Substitutions in a nanobody directed at a Planctomycetota acyl carrier protein

Our target is an acyl carrier protein from Planctomycetota: MAIPSQEEIFDKVREALVDALGVDEDEVTPTATLRGDLDAESIDFLDIVFRLEKAFDIKIERGELIPMDVLEDASYVSDGKVNAAGISKLKERMPFADLSGFEADPNVQNLGNQLTVQDMCNFVEYKLKKA

Our starting binder is a nanobody: QLQLVESGGGLVQAGGSLRLSCTASGSAELMGWFRQGPGKEREFVAVIDESGRKSYYVDSVKGRFTISRDNAKNTLYLQMNSLKSEDTAVYYCAALDGDLLGDDYWGKGTRVTVSS

A model of the two together, with the target as the first chain:
């Protein structure tokens, strides 16, 4: 099964985001954050995930995008902050994401807020190569 | 930890209506309904946000089903009108993490049978 090009993945991800969020195509740039720039709400993430599963014929399980088992583990998290061991574990579990911004202020609640369109494209590519 | 109990399933004739209820043991941000028909995989039906103002439906039920919630009672509803035989399924209540930040919680299901 051929893996789509990065351009094809971006085009389909952009289409899913436009359809789910009602944003303009020109607002969907690689660096745009889903929550901050595109105003995605929690319910919109469910819609986006369903659209991506259909568009790419993949199955997205809970914990694959945001590994909550790490964020709920006291050996990695104290007072809502992820320690150095936790950062290392997140990088292992989230090879598709750029965590550099999160590392500067590793508050658990910020992890989902930093996800960009490019992170979603990288996640889709990661899922397709893993299949 | 979070427990979900569905009720309201039963036998109904095509064209009829049923209202499903789901009582949660605590509050949940996103709540929804899924269903599994005979010999089929579980499919999404509807989801509603915490405020109750935003909802999303699978195309096959749009215009016929209405999802709603009563946060004071921690209860989710599904009003099913104009029922068709293809709506026959076990209906599951779910509490969902929309940001993929937590685990999903599922009820044990309530059976709906639509007779011709």
């Amino acid at each position: 099964m051929a893996i789509p090009s990065q351009e094809e993945i971006f085009d389909k991800v952009r289409e899913a985001l436009v359809d789910a969020l009602g944003v303009d195509e020109d607002e969907v740039t690689p660096t745009a954050t889903l929550r901050g720039d595109l105003d995605a709400e929690s319910i919109d993430f469910l819609d986006i995930v369903f659209r991506l599963e259909k568009a790419f014929d993949i199955k997205i399980e809970r914990g694959e995008l945001i590994p909550m088992d790490v964020l709920e583990d006291a050996s990695y998290v104290s007072d809502g902050k992820v320690n150095a061991a936790g950062i290392s574990k997140l990088k292992e579990r989230m090879p598709f994401a750029d965590l550099s911004g999160f590392e500067a202020d590793p508050n658990v609640q910020n992890l989902g807020n930093q996800l960009t369109v490019q992170d979603m494209c990288n996640f889709v590519e990661y899922k397709l190569k893993k299949a | 930890q979070l427990q979900l109990v569905e009720s309201g399933g039963g036998l109904v004739q095509a064209g009829g209506s049923l209202r499903l209820s789901c009582t949660a043991s605590g509050s949940a941000e996103l709540m929804g309904w899924f269903r599994q028909g005979p010999g089929k995989e579980r499919e999404f039906v509807a989801v509603i946000d915490e405020s109750g103002r935003k909802s999303y439906y699978v195309d096959s039920v749009k215009g016929r089903f209405t999802i709603s919630r009563d946060n004071a009672k921690n209860t989710l509803y599904l009003q099913m009108n104009s029922l068709k035989s293809e709506d026959t399924a076990v209906y599951y209540c779910a509490a969902l993490d929309g940001d993929l930040l937590g685990d999903d919680y599922w009820g044990k299901g309530t059976r709906v049978t639509v007779s011709s």

The site on the target mixes hydrophobic and charged surfaces. One helix presents Ile43, Phe45, Leu46 and Phe50, with the acidic Glu41, Asp44 and Asp47 alongside. A loop carries Arg62, Gly63, Leu65 and Ile66 and leads on to Met68 and Glu72, while Arg35 and Gly112 join the site from elsewhere in the chain. Numbering runs sequentially along each chain, without an antibody scheme.

All the structures and outcomes we discuss are computed, and none is confirmed by experiment. Each mutant is made from the current lead, the best nanobody so far, and is compared with it.

1. We begin with Lys54 to Arg and Asp97 to Glu, and the calculation is essentially indifferent. Lys54 rests against the target's Ile43 and forms a salt bridge with its Asp44. Arginine preserves that arrangement and also pairs with target Glu41. Asp97 only grazes target Arg62, and glutamate there finds no steady partner. Both substitutions conserve charge, which may be why so little changes. The starting design remains the current lead.

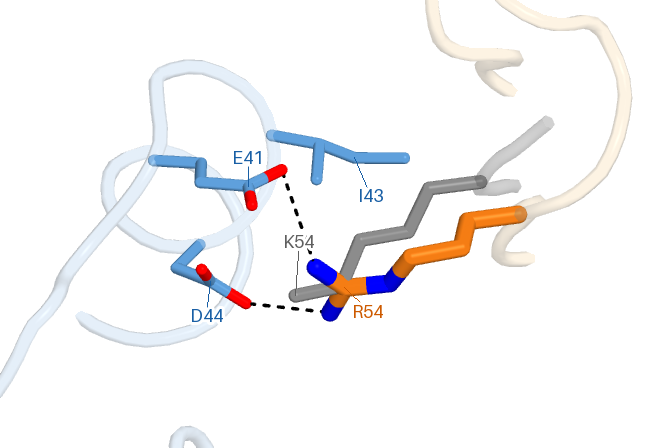
Lys54 to Arg, with the old side chain in gray, the new one in orange, and target Glu41, Ile43 and Asp44 in blue. Dashes in these pictures mark polar contacts in a single prediction; the text follows the consensus of the predictions, so the two can differ.

2. Asp104 to Gln is disfavored by the calculation. The aspartate, in the nanobody's third binding loop, CDR3, lies against target Arg62 and makes a salt bridge with it. Glutamine is longer and neutral, and the mutant cannot be placed reliably on the target. Losing the charge pair is a plausible cause.

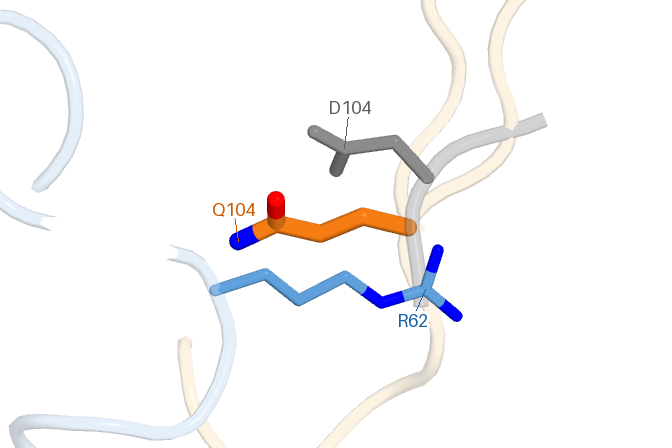
Asp104 to Gln, shown with target Arg62.

3. Gly102 to Gln, in the same loop, is favored. Glycine only brushes the target's Arg62 and Met68, whereas glutamine hydrogen-bonds to the backbone of target Gly63 and Leu65 and leans on Ile66. An amide can both donate and accept hydrogen bonds, which probably suits this exposed stretch of backbone. The nanobody also shifts: its Asp99 and Leu100 meet target Ile66, and Asp99 bonds to the backbone of target Gly112, while binder Leu30, Tyr56 and Leu101 give up some packing. We carry Gln102 forward in the current lead.

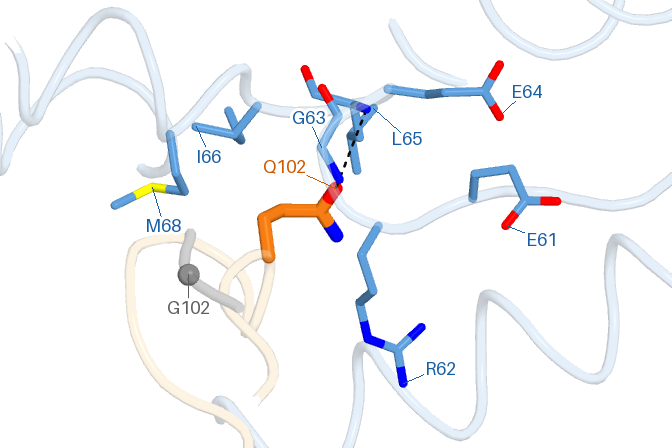
Gly102 to Gln, with the target loop from Glu61 to Ile66 and target Met68.

4. Next come Gly98 to Glu and Leu100 to Glu, a pair that is strongly disfavored. Gly98 has only a glancing contact with target Met68, but Leu100 nestles among the target's Arg35, Phe45, Leu65, Ile66 and Gly112. The mutant has no dependable predicted placement. A charge in that largely nonpolar pocket is likely to be costly, although we cannot separate the two substitutions.

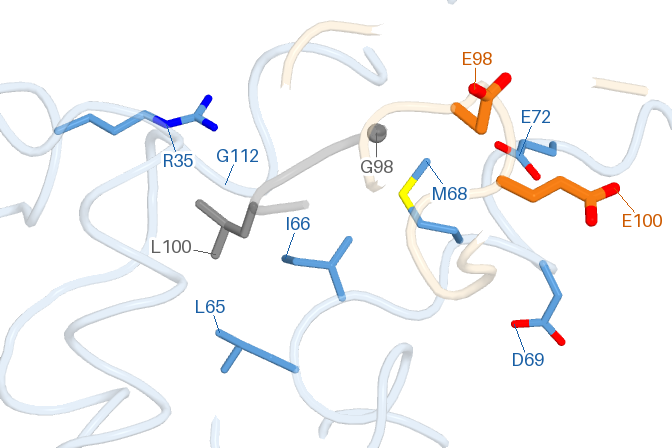
Leu100 to Glu and Gly98 to Glu, laid onto the earlier design's pose, with target residues including Arg35, Leu65, Ile66 and Met68.

5. With Asp104 to Trp, the mutant is disfavored. In the current lead the aspartate lies against target Arg62, which tryptophan, for all its size, hardly reaches. The nanobody moves, and its Tyr56 regains target Asp47, but its Leu96 leaves target Leu46 and its Asp99 leaves target Ile66 and Gly112. Taken with the glutamine result at 104, this suggests that a small acid suits the spot.

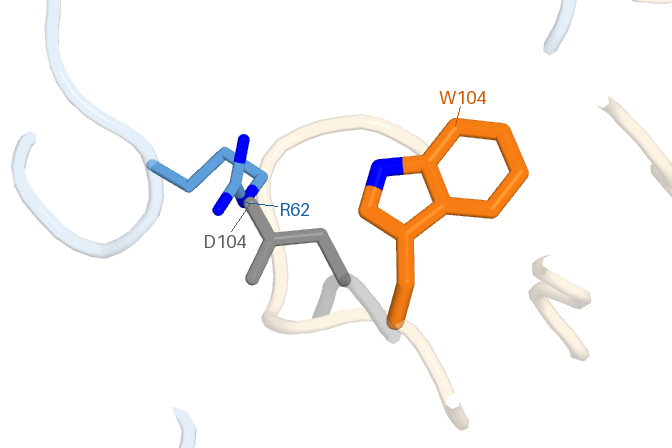
Asp104 to Trp, shown with target Arg62.

6. The calculation strongly disfavors Lys54 to Phe combined with Gln102 to Leu. In the current lead, Lys54 forms salt bridges with target Glu41 and Asp44, and Gln102 bonds to the backbone of the target loop. Neither hydrophobic replacement can make such interactions, and the modelled placement becomes uncertain. This mutant alone cannot tell us which loss matters more.

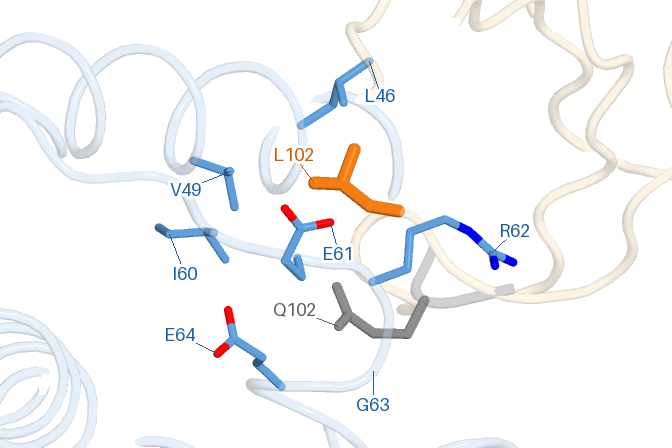
Gln102 to Leu, with target Leu46, Val49 and Ile60 through Glu64.

7. Now we take Gln102 to Leu by itself, and it is disfavored. Again no trustworthy arrangement emerges. Leucine is about as bulky as glutamine but cannot hydrogen-bond through its side chain to target Gly63 or Leu65, so the amide seems to matter. The penalty is milder than for the preceding pair, which suggests that replacing Lys54 did additional harm there.

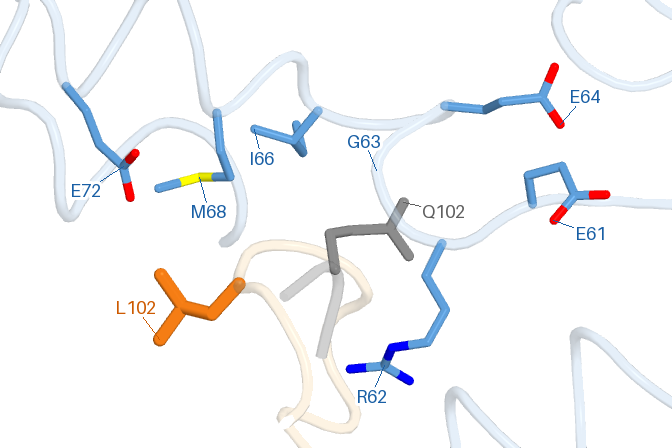
Gln102 to Leu, with target Glu61 through Glu64, Ile66, Met68 and Glu72.

8. Tyr56 to Thr together with Gln102 to Arg is disfavored. Tyr56 only skims the target helix, while threonine hydrogen-bonds to its Asp47. Arg102 trades the backbone bonds for contact with target Met68 and a salt bridge to target Glu72. These sound attractive, but the nanobody shifts. Although its Leu101 gains a backbone bond to target Gly63, its Asp99 and Leu100 both lose target Gly112, and Asp99 loses target Ile66. Apparently the new contacts do not repay the losses.

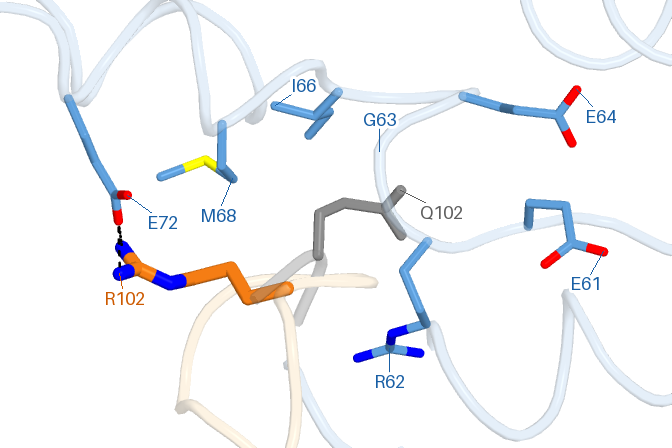
Gln102 to Arg, with target residues including Gly63, Ile66, Met68 and Glu72.

9. Changing Glu29 to Tyr and Gly98 to Tyr gives a strongly disfavored mutant. Glu29, in the first binding loop, hydrogen-bonds to target Ser42, and Gly98 sits at the edge of target Met68. The new complex is too uncertain to read. Both mutants that replace Gly98 fare very badly, so CDR3 may need glycine's smallness or flexibility there, but each carries a second substitution that could be responsible.

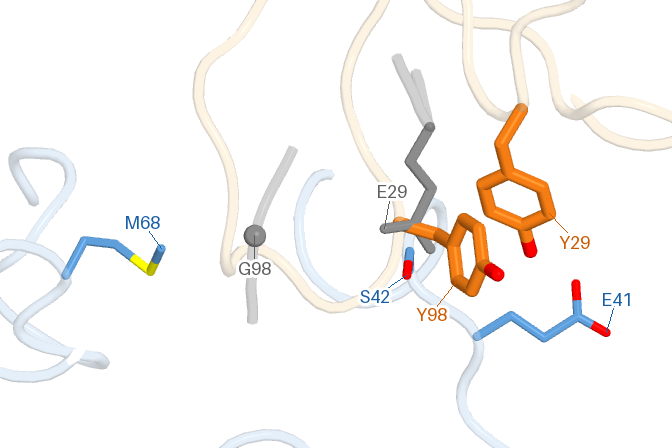
Glu29 to Tyr and Gly98 to Tyr, with target Glu41, Ser42 and Met68.

10. Leu100 to Val with Gln102 to Gly is disfavored by the calculation. The shorter valine still meets the target's Phe45, Leu65 and Ile66 but no longer reaches Arg35 or Gly112. Glycine surrenders the glutamine's backbone bonds, and binder Asp99 lets go of target Ile66 and Gly112, though some packing returns along the target helix. Because this undoes the earlier gain at 102, we cannot say what valine itself costs.

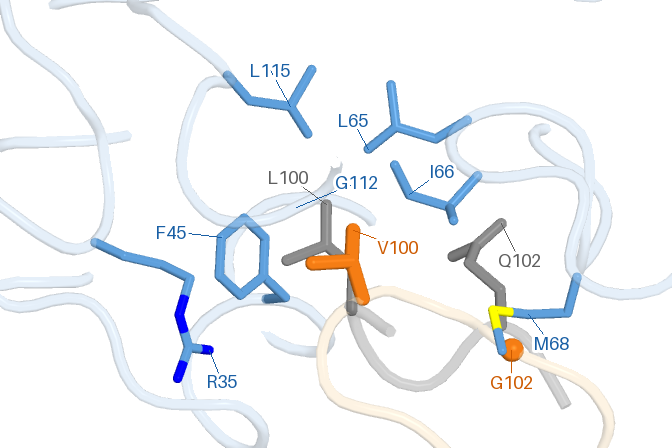
Leu100 to Val and Gln102 to Gly, with target residues including Arg35, Phe45, Leu65, Ile66 and Gly112.

11. Here Gln102 to Gly comes with Asp103 to Ser, and the combination is disfavored. Asp103 lies on target Met68, close to the like charge of target Glu72. Serine replaces that repulsion with a hydrogen bond, which looks sensible locally. Yet the glutamine's bonds are gone, the nanobody shifts, and its Asp99 and Leu100 part from target Gly112. Any benefit from serine is probably masked.

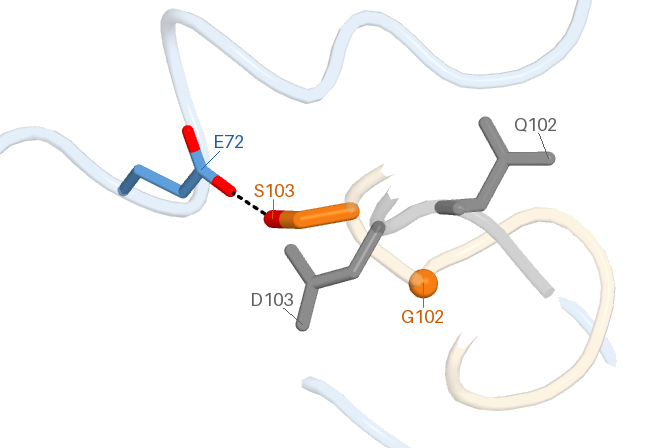
Gln102 to Gly and Asp103 to Ser, with the old binder laid onto the new pose and target Glu72 drawn.

12. Leu101 to Ile plus Asp104 to Leu is heavily disfavored. Leu101 touches target Ser42 and makes a backbone hydrogen bond with target Arg62, the residue against which Asp104 rests. The calculation settles on no convincing complex. Removing the acid fits our earlier results at 104, and isoleucine's branching near the backbone may add strain, though its effect is not isolated.

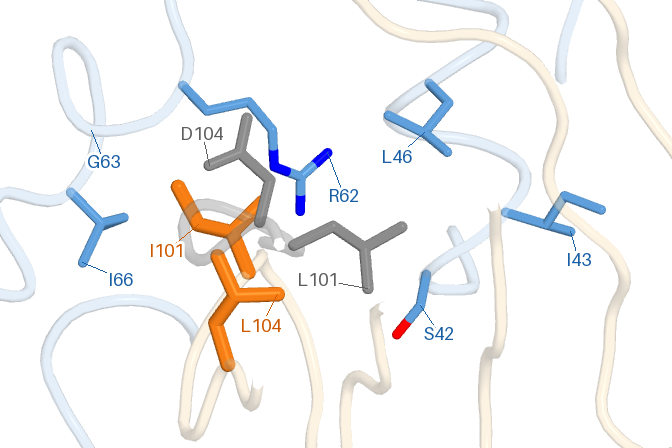
Leu101 to Ile and Asp104 to Leu, with target residues including Ser42, Leu46 and Arg62.

13. The calculation disfavors Gln102 to Val. Valine contacts target Met68 but offers no hydrogen bond to the target loop. Binder Asp99 turns from target Ile66 and Gly112 to Ser42, and binder Leu96 loses target Leu46. With glycine, leucine and valine each trailing glutamine in direct comparisons, we can infer that this position benefits from a polar group able to reach the target backbone.

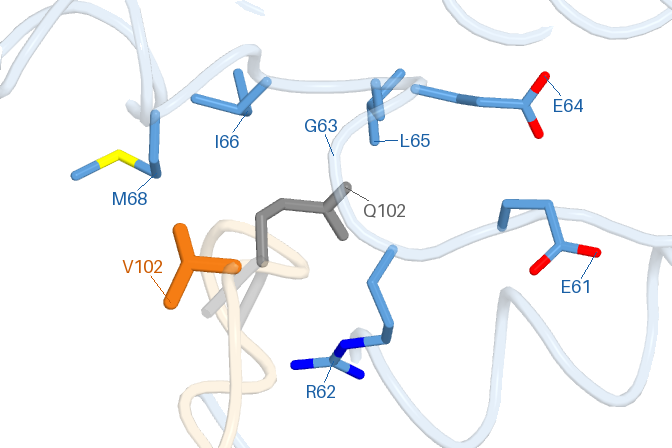
Gln102 to Val, with target Glu61 through Ile66 and Met68.

14. Leu101 to Gly together with Asp103 to Arg is strongly favored. Arg103 keeps the contact with target Met68 and, where aspartate faced a like charge, lies along target Glu72 in a salt bridge. Gly101 retains only faint contact with target Ser42 and Arg62. Elsewhere, binder Asp104 recovers its salt bridge to target Arg62, and binder Leu30 and Tyr56 regain target Ser42 and Asp47, respectively, although Gln102 loses its bond to target Leu65. Charge reversal is an appealing explanation, but glycine may also let the loop settle, so the credit belongs to the pair. Both substitutions enter the current lead.

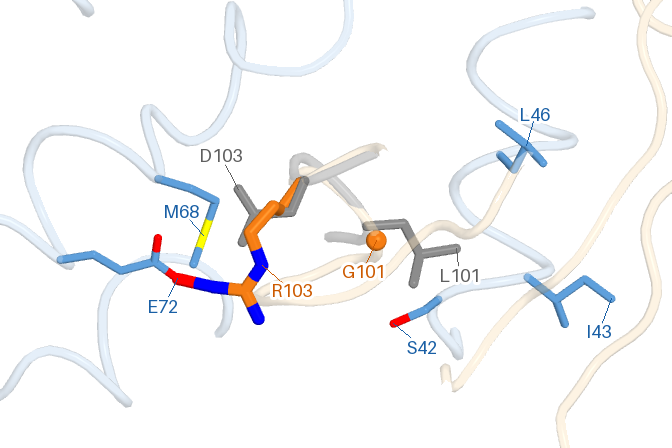
Asp103 to Arg and Leu101 to Gly, with target Ser42, Ile43, Leu46, Met68 and Glu72.

15. We turn to Ser55 to Thr and Asp99 to Phe, which together are disfavored. Either residue at 55 scarcely meets target Ile43. Phenylalanine keeps target Ile66 and spreads over its neighbors Met68, Leu71, Val108 and Gln109. However, the aspartate's hydrogen bond to target Gly112 disappears, and binder Leu100 loses that glycine too. A wider hydrophobic footprint need not mean stronger predicted binding.

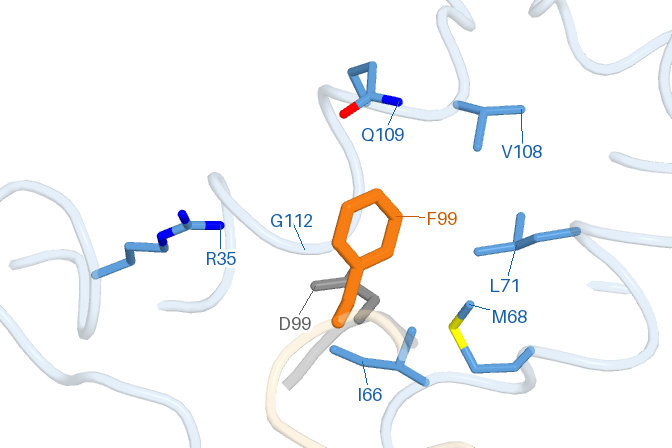
Asp99 to Phe, with target Arg35, Ile66, Met68, Leu71, Val108, Gln109 and Gly112.

16. On its own, Asp99 to Phe is disfavored by the calculation. The ring finds the same partners, the contacts with target Gly112 are again lost, and binder Lys54 drops its salt bridge to target Glu41. So phenylalanine does harm without the substitution at 55, probably because aspartate's backbone bond helps to position CDR3.

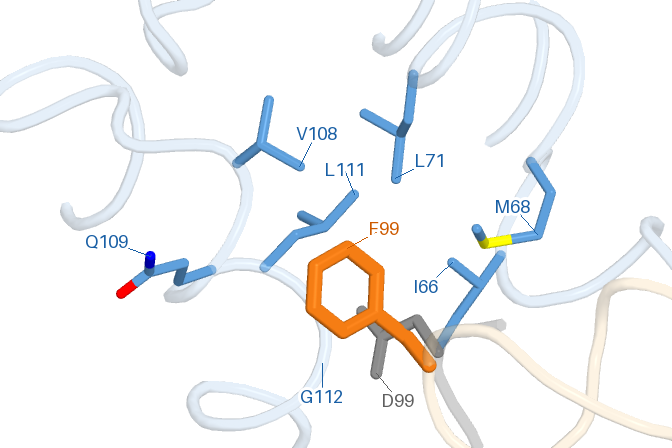
Asp99 to Phe, with target Ile66, Met68, Leu71, Val108, Gln109, Leu111 and Gly112.

17. Asp49 to Asn alongside Asp99 to Phe is strongly disfavored. Asparagine stays on target Ile43 and replaces a like-charge approach to target Glu41 with a hydrogen bond. Phe99 now lies among the target's Arg35, Phe45, Ile66 and Gly112, without aspartate's backbone bond, and binder Leu100 again loses target Gly112. Asparagine appears to deepen the penalty in this background, and its own contacts do not explain why. The current lead stands.

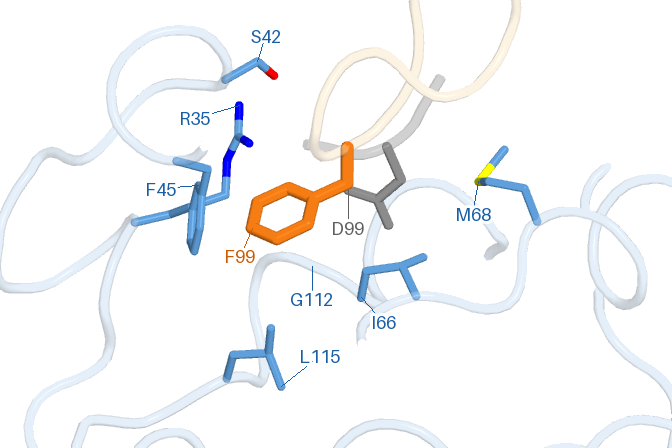
Asp99 to Phe, with target residues including Arg35, Phe45, Ile66 and Gly112.

The best design overall is mutant 14, which carries Leu101 to Gly, Gly102 to Gln and Asp103 to Arg. The calculation strongly favors it over the start, and its interface is predicted with moderate confidence.

Here is its sequence: QLQLVESGGGLVQAGGSLRLSCTASGSAELMGWFRQGPGKEREFVAVIDESGRKSYYVDSVKGRFTISRDNAKNTLYLQMNSLKSEDTAVYYCAALDGDLGQRDYWGKGTRVTVSS

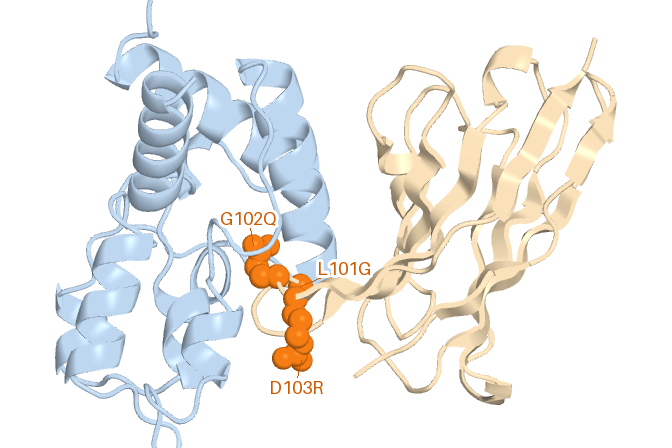
The whole final complex, with the target in pale blue, the binder in pale orange and the side chains that differ from the start as orange spheres.

So what does this target want from a binder? Along its helix, the predictions favor designs with hydrophobic contact and a polar rim. Binder Leu30, Val47 and Leu96 cover the patch at target Ile43 and Leu46, and binder Phe34 and Phe44 meet target Phe50, although none of these is varied here. At binder position 54, either lysine or arginine complements target Glu41 and Asp44.

In CDR3, the predictions favor aspartate at 99 and glutamine at 102, bonding to the target backbone at Gly112 and Gly63, with a hydrophobic Leu100 against target Phe45. They also favor matched charges: Arg103, introduced together with Gly101, faces target Glu72, and Asp104 faces target Arg62. They argue against exchanging the polar side chains at 99, 102 or 104 for hydrophobic ones, even where packing increases. More tentatively, since the evidence comes from paired substitutions, they also discourage an acid at 100, a large residue at 98 and the loss of positive charge at 54.